# An antibody Fv against a thermonuclease family protein

Target, a thermonuclease family protein from Alphaproteobacteria (possibly one domain of it): MVDGDTFWFRGEKIRIADIDTPELSPPRCEHERELGLAAEKRLLDILNSGPLSFKTTARDEDRFGRKLRIVYRERRSVGDILIAQGLARKWQGSRRSWCE

Starting Fv, with heavy (H:) and light (L:) chains each numbered sequentially and target residues left unprefixed: VH: EVQLVESGPALVKPTQTLTLTCSFSGFSSSLSDLSVSWIRQPPGKALEWLALINSVIGVTYITYSSSLKTRLTISKDTSKSQVVLTMTNMDPVDTATYYCARLDIETELGALGFDLWGRGTLVTVSS VL: QPVLTQPPSASGTPGQRVTISCSGSSSKFGNYYISWYQQVPGTAPKLLIYGNDERPSGVPDRFSGSKSATSASLAISGLQSEDEADYYCAALDSSSGLRWVFGGGTKLTVL

Predicted starting complex, target first:
Amino acid sequence: MVDGDTFWFRGEKIRIADIDTPELSPPRCEHERELGLAAEKRLLDILNSGPLSFKTTARDEDRFGRKLRIVYRERRSVGDILIAQGLARKWQGSRRSWCE
Amino acid sequence: EVQLVESGPALVKPTQTLTLTCSFSGFSSSLSDLSVSWIRQPPGKALEWLALINSVIGVTYITYSSSLKTRLTISKDTSKSQVVLTMTNMDPVDTATYYCARLDIETELGALGFDLWGRGTLVTVSS
Amino acid sequence: QPVLTQPPSASGTPGQRVTISCSGSSSKFGNYYISWYQQVPGTAPKLLIYGNDERPSGVPDRFSGSKSATSASLAISGLQSEDEADYYCAALDSSSGLRWVFGGGTKLTVL
Repeated sequence: MVDGDTFWFRGEKIRIADIDTPELSPPRCEHERELGLAAEKRLLDILNSGPLSFKTTARDEDRFGRKLRIVYRERRSVGDILIAQGLARKWQGSRRSWCE
Repeated sequence: EVQLVESGPALVKPTQTLTLTCSFSGFSSSLSDLSVSWIRQPPGKALEWLALINSVIGVTYITYSSSLKTRLTISKDTSKSQVVLTMTNMDPVDTATYYCARLDIETELGALGFDLWGRGTLVTVSS
Repeated sequence: QPVLTQPPSASGTPGQRVTISCSGSSSKFGNYYISWYQQVPGTAPKLLIYGNDERPSGVPDRFSGSKSATSASLAISGLQSEDEADYYCAALDSSSGLRWVFGGGTKLTVL
């Protein structure tokens, strides 16, 4: 487990496509730290609760070598679950502060 | 059994502040993870979403209807098992039945619908 | 703020299949998660469909939901007299945070 949008699976570093979670390395404020820790824990709970499936995106890896994937549990996107719970945002072309 | 019950005044005068309480009981999970919305319905009219207090793993987010944001405040007190909505500067057009409803967060896969509703409380705003 | 449009009324006879549409004015509609609610007059709404097409336990399988990039539909097959109610769609916009909006509602009459 790396953070709320990145995890290790079978020796590969998986990045959940098209979302952004609060930064933990380092967080810019206490609220961002709390949200980032919550996102990480929720992702872990989801990943450990049952089988996963993956869908590749048009781009297989990002510039850092992470595999870009849409991650599913029971036909529901894990990225979309995190967004719906307020633990992630859909990437919209610019970074928005978590420190409001 | 999880229950939500709305309470507050049945009658409010124009310009007054409305305070509504949603009391909840019967939880099998942490109250810090309960997410609740307020939704209103003027008589004979459509449902209108007002506010959400979203809590996941002890971290709380609050969102409001864009058109009513300046008039609304929502809070949660887990020690009292309550969610409170405050709405300022009431007007006769705010006459409605006010519901509290749970956003389904009891599972790690929830948060996609309001699965438990209180029975509602009618608030009349009259001069 | 986004607007969800539903027909104000729909009707059918017992045994028929009826659909109720829900469409949005925003190009972001494809990012929405749609839920559907039944409201018998004088009662609180009841969740029928969440996550576009999922049915909670206890909801009969003759209720179904579907969603495209531009609209969503609630289908009721085998229409029964107790299905006479108001039906609302609601949306969570996954691209703009945790804001919800309800459609204007559809009054379903069973003839």

All structures and binding outcomes here were predicted computationally, not measured.

## Mutant 1

L:G51->Y changed CDR-L2 of the starting design, which had no reliable pose. Note on this edit: it improved predicted affinity, and the mutant became the running best. The tyrosine lay against R76 and D80 and hydrogen-bonded to D80, probably supplying an anchor that glycine could not.

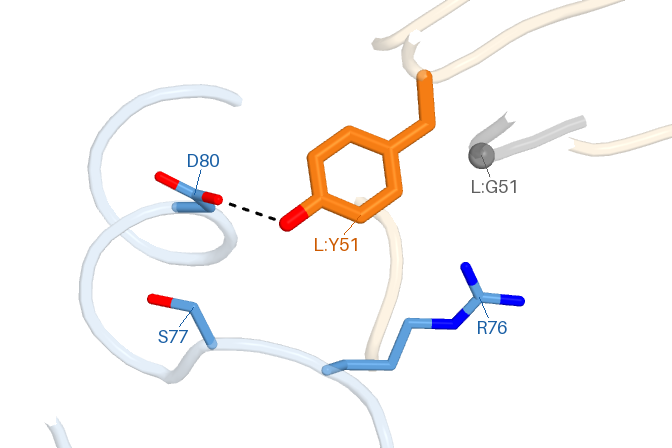
L:G51->Y near R76, S77 and D80, with the old side chain gray, the new one orange and target residues blue. Each close-up shows one of several predicted models, with close polar atoms joined by dashes; the text follows the consensus of the predictions, so the two can differ.

## Mutant 2

H:I57->V changed a CDR-H2 contact with A38, K41 and R42, H:L112->F a CDR-H3 contact with A84, and L:Y50->E a framework residue that grazed R76. The model's guess was that binding strengthened greatly, and all three were carried forward. H:V57 kept its partners, H:F112 spread across R76, D80, I81 and A84, and L:E50 formed a salt bridge with R76. Broader packing and charge pairing plausibly both helped.

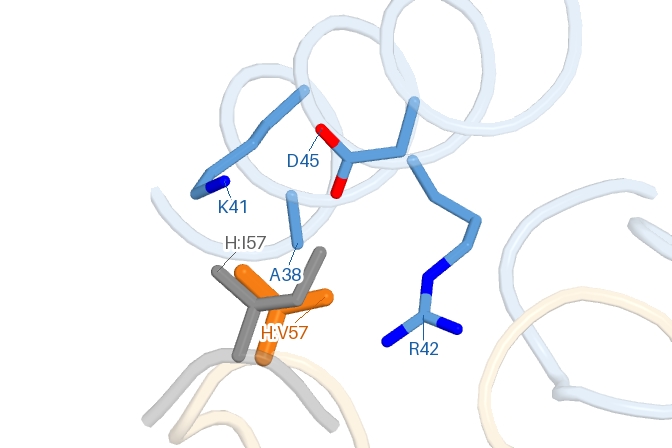
H:I57->V near A38, K41, R42 and D45.

## Mutant 3

H:F112->L removed the ring covering R76, D80, I81 and A84. L:Y33->V (CDR-L1) replaced a hydrogen-bond partner of D80, and L:L98->Y (CDR-L3) a contact with I83. Introducing these sharply lowered predicted affinity, and they were dropped. No reliable pose remained to explain why, though losing two aromatics around D80 was a plausible cause.

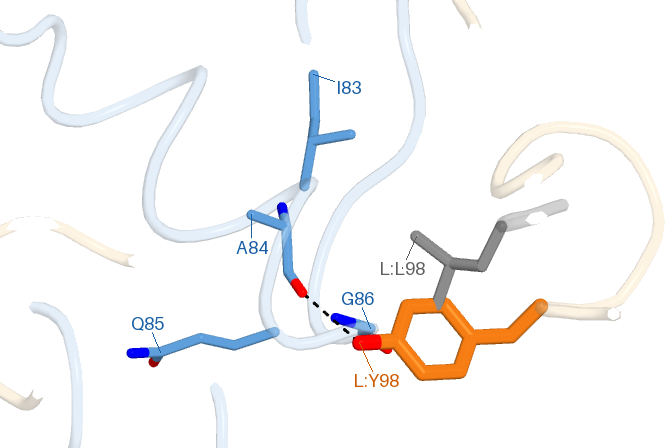
L:L98->Y near I83, A84, Q85 and G86.

## Mutant 4

L:N31->G changed a residue brushing K90 and Q92, and L:S94->D one resting on K90. L:Y51->G removed the ring that met R76 and hydrogen-bonded to D80 and the S77 backbone. This variant's computed affinity fell far below the running best. L:D94 gained a salt bridge with K90, but L:G31 had no lasting contact and L:G51 only skimmed R76. Given mutant 1, the missing tyrosine was the likeliest cause.

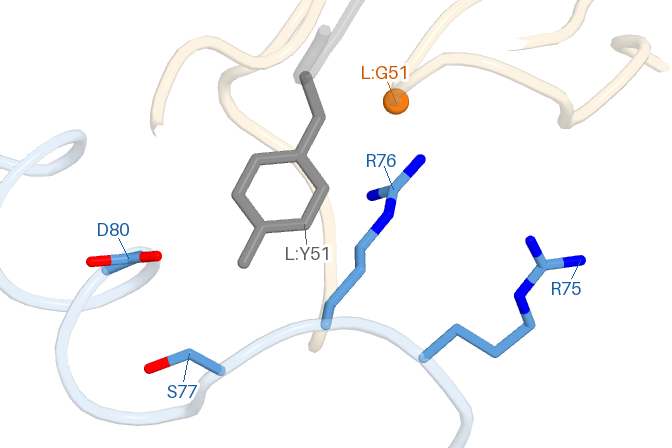
L:Y51->G near R75, R76, S77 and D80.

## Mutant 5

H:E108->T changed a CDR-H3 residue that touched R42 and I46 and hydrogen-bonded to S49 and, through its backbone, Q85. With it introduced, the predicted verdict was essentially no change, and the running best stayed. Threonine settled against D45, I46 and S49, suggesting that neither the charge nor those hydrogen bonds were essential.

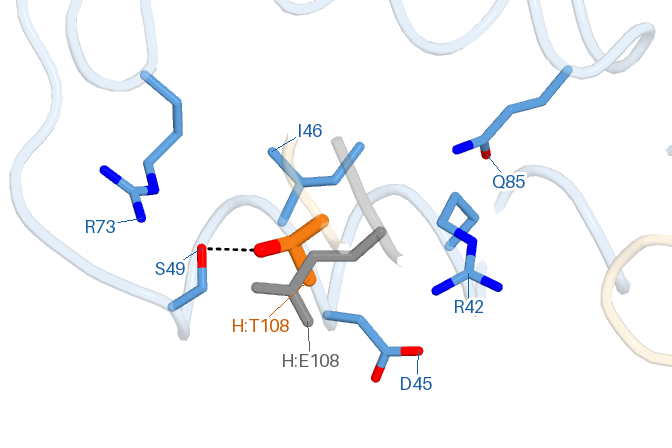
H:E108->T near R42, D45, I46 and S49.

## Mutant 6

H:G110->H changed a glycine whose backbone bonded to Q85, L:Y51->E the tyrosine on R76 and D80, and L:E54->Q a salt-bridge partner of R76. Note on this set: it greatly weakened predicted affinity and was discarded. H:H110 lost the Q85 bond, and L:Q54 touched R76 without a salt bridge. L:E51 paired with R76 but sat near D80, where like charges probably repelled.

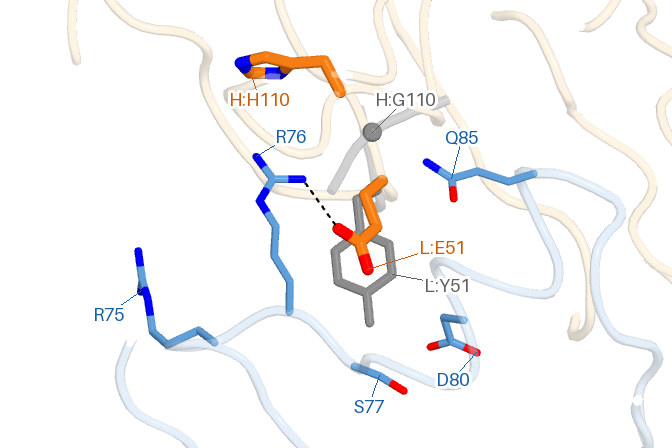
L:Y51->E and H:G110->H near R76, S77, D80 and Q85.

## Mutant 7

H:L109->I altered a leucine lying on I46, R73 and I81, with a backbone bond to R76. H:G110->M replaced the glycine bonded to Q85, and L:Y33->H the tyrosine on D80. The model's guess was much weaker binding, so none was kept. L:H33 preserved the D80 contacts, but H:I109 touched only R73 and R76, while H:M110 took over I81 and the R76 bond. The added bulk may have shifted CDR-H3.

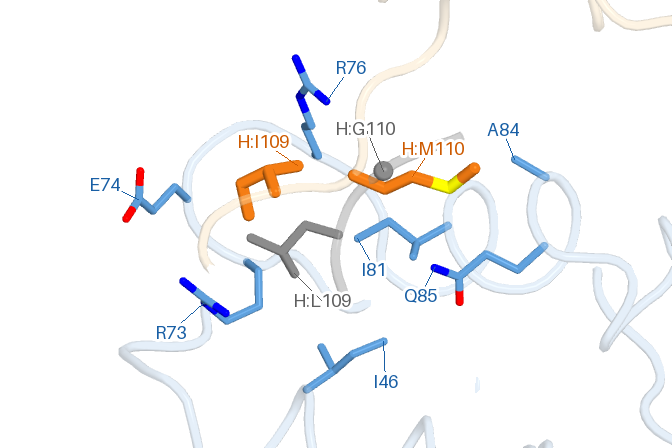
H:L109->I and H:G110->M near I46, R73, R76, I81 and Q85.

## Mutant 8

H:V59->I changed a CDR-H2 contact with E34 and L35, H:G110->L the glycine bonded to Q85, and H:F112->V the ring spanning R76 to A84. Introducing them lowered predicted affinity steeply, and the running best stood. H:I59 moved to A38, H:L110 met I81 without bonding to Q85, and H:V112 hardly reached A84. Valine was probably too small to replace the ring.

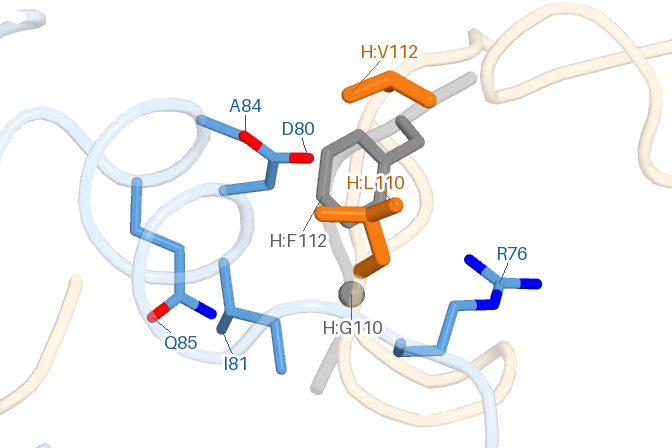
H:G110->L and H:F112->V near R76, D80, I81, A84 and Q85.

## Mutant 9

H:V56->I changed a CDR-H2 contact with Q85, while L:E50->Y and L:E54->K replaced the glutamates paired with R76. This variant's predicted affinity decreased relative to the running best. H:I56 moved to L87, L:Y50 hydrogen-bonded to R76, and L:K54 turned to R75. Losing the salt bridges likely mattered, and H:F112 also left R76.

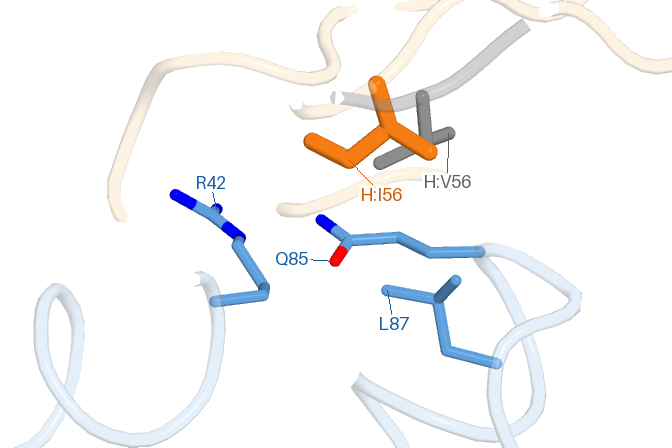
H:V56->I near R42, Q85 and L87.

## Mutant 10

H:V57->S shortened the residue on A38, K41 and R42, while L:E50->Y and L:E54->K again replaced R76's acidic partners. With these introduced, the computed verdict was impairment, and they were dropped. H:S57 retained only A38, L:Y50 merely rested on R76, and L:K54 sat beside the positive R75. The resemblance to mutant 9 implicated the shared light-chain edits.

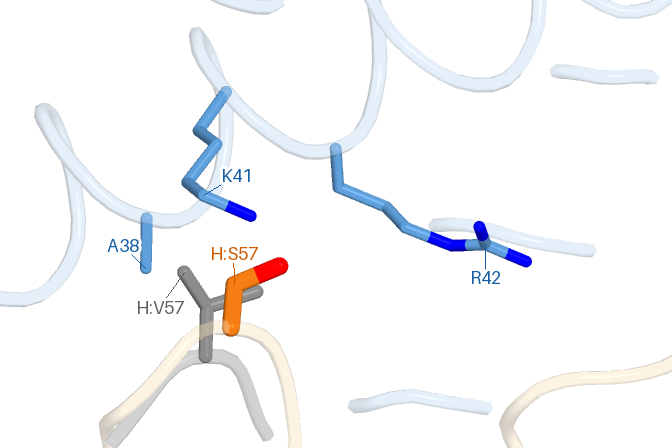
H:V57->S near A38, K41 and R42.

## Mutant 11

H:L103->T changed a CDR-H3 residue without lasting target contact, L:Y33->F removed the hydroxyl from the ring bonded to D80, and L:S94->D replaced the serine on K90. Note on this trio: it improved predicted affinity and became the running best. H:T103 stayed clear of the target, L:F33 covered D80 and I83, and L:D94 touched I83 and hydrogen-bonded to the K90 backbone. Elsewhere, H:D33 formed a salt bridge with R42. These gains may have helped, though no single edit could be credited.

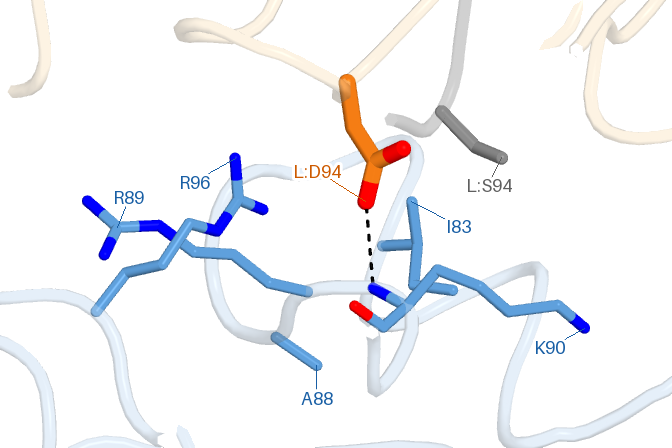
L:S94->D near I83, R89, K90 and R96.

## Mutant 12

H:V59->I changed the valine now on E34, L35 and A38. L:D94->L and L:S95->I replaced CDR-L3 residues hydrogen-bonded to K90 and R96, respectively. The model's guess was that binding weakened greatly, so the running best stayed. H:I59 lost A38, while L:L94 rested on I83 and L:I95 on K90, without those hydrogen bonds. Hydrophobic side chains seemed poorly suited to this polar loop of the target.

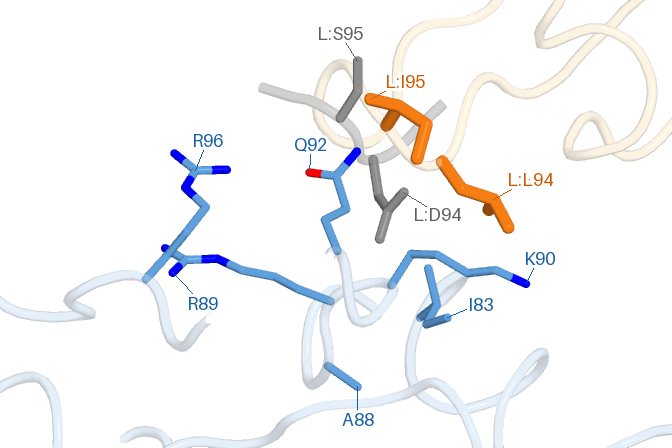
L:D94->L and L:S95->I near I83, K90, Q92 and R96.

## Mutant 13

L:F33->D replaced the ring lying on D80 and I83. Introducing it lowered predicted affinity, and it was not kept. The aspartate lost that packing and put negative charge beside D80. Either could explain the decline, which belonged to this edit alone.

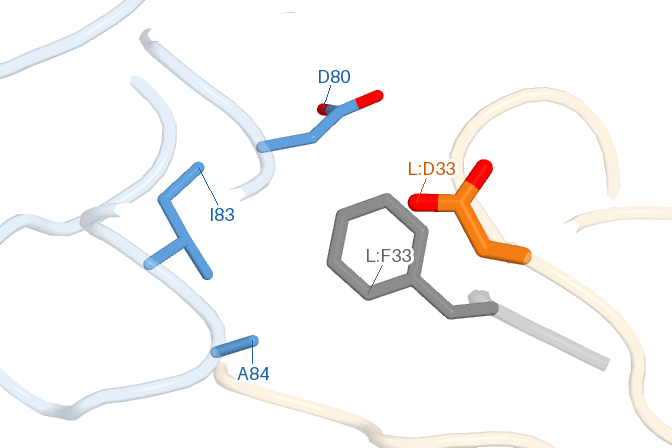
L:F33->D near D80, I83 and A84.

## Mutant 14

H:A111->S and L:L98->F changed residues touching A84, and L:D94->F the aspartate on I83 and K90. This variant's modelled affinity decreased relative to the running best. H:S111 left A84 and grazed R76, L:F98 reached A84 and G86, and L:F94 kept I83 without the K90 bond. CDR-H3 also lost its backbone bonds to Q85, perhaps displaced by crowding around A84.

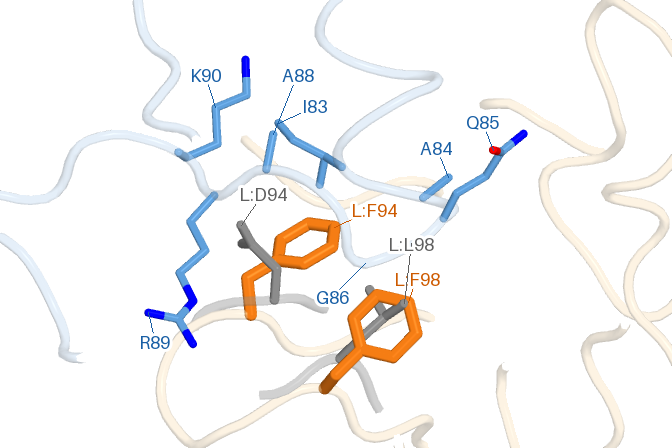
L:D94->F and L:L98->F near I83, A84, G86 and K90.

## Mutant 15

H:I105->N changed a CDR-H3 contact with Q85, L:Y51->E the tyrosine on R76, S77 and D80, and L:S96->D a serine brushing R96. With these introduced, the predicted verdict was severe impairment, and they were dropped. H:N105 made a backbone bond to R42, and L:D96 had no lasting contact. L:E51 paired with R76, but L:E54 lost its own salt bridge. As in mutant 6, repulsion from D80 probably contributed.

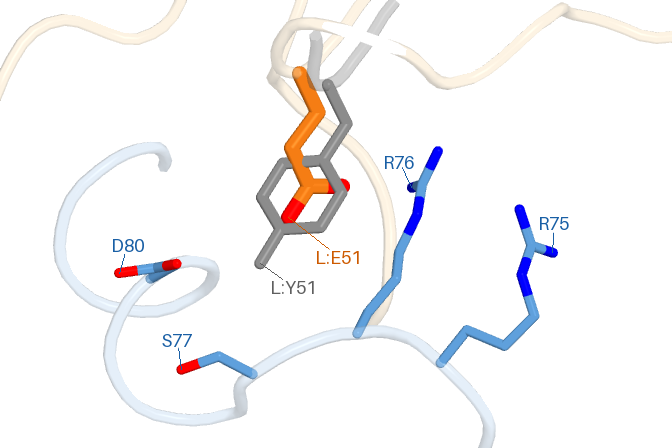
L:Y51->E near R75, R76, S77 and D80.

## The overall best

Mutant 11 was the best design, with a confidently modelled interface and far better predicted binding than the start. It carried H:I57->V, H:L103->T, H:L112->F, L:Y33->F, L:Y50->E, L:G51->Y and L:S94->D.

Final sequence: VH: EVQLVESGPALVKPTQTLTLTCSFSGFSSSLSDLSVSWIRQPPGKALEWLALINSVVGVTYITYSSSLKTRLTISKDTSKSQVVLTMTNMDPVDTATYYCARTDIETELGAFGFDLWGRGTLVTVSS VL: QPVLTQPPSASGTPGQRVTISCSGSSSKFGNYFISWYQQVPGTAPKLLIEYNDERPSGVPDRFSGSKSATSASLAISGLQSEDEADYYCAALDDSSGLRWVFGGGTKLTVL

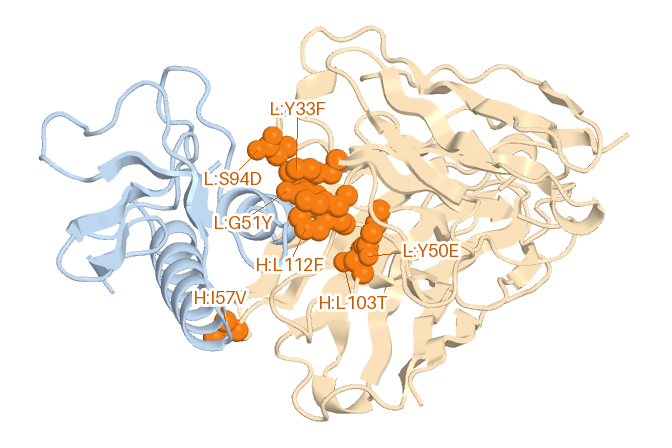
The final complex, with the target pale blue, the binder pale orange and side chains differing from the start as orange spheres.

## What the target wants

The predictions favored aromatic cover over R76 and the helix from D80 to A84: tyrosine at L:51 and phenylalanine at H:112 and L:33. They favored glutamates at L:50 and L:54 to pair with R76, and polar L:D94 and L:S95 facing K90 and R96. In CDR-H3, the favored designs kept H:L109 on I46 and I81, with small H:G110 and H:A111 beside Q85 and A84, while H:108 tolerated threonine. Valines at H:57 and H:59 covered the helix around A38.

The predictions disfavored acids beside D80, lysine near R75, smaller residues at L:51 or H:112, any tested side chain at H:110, and hydrophobic replacements at L:94 and L:95. Only the gain from L:G51->Y, the loss from L:F33->D and the tolerance of H:E108->T came from single edits; the other preferences were inferred from combinations.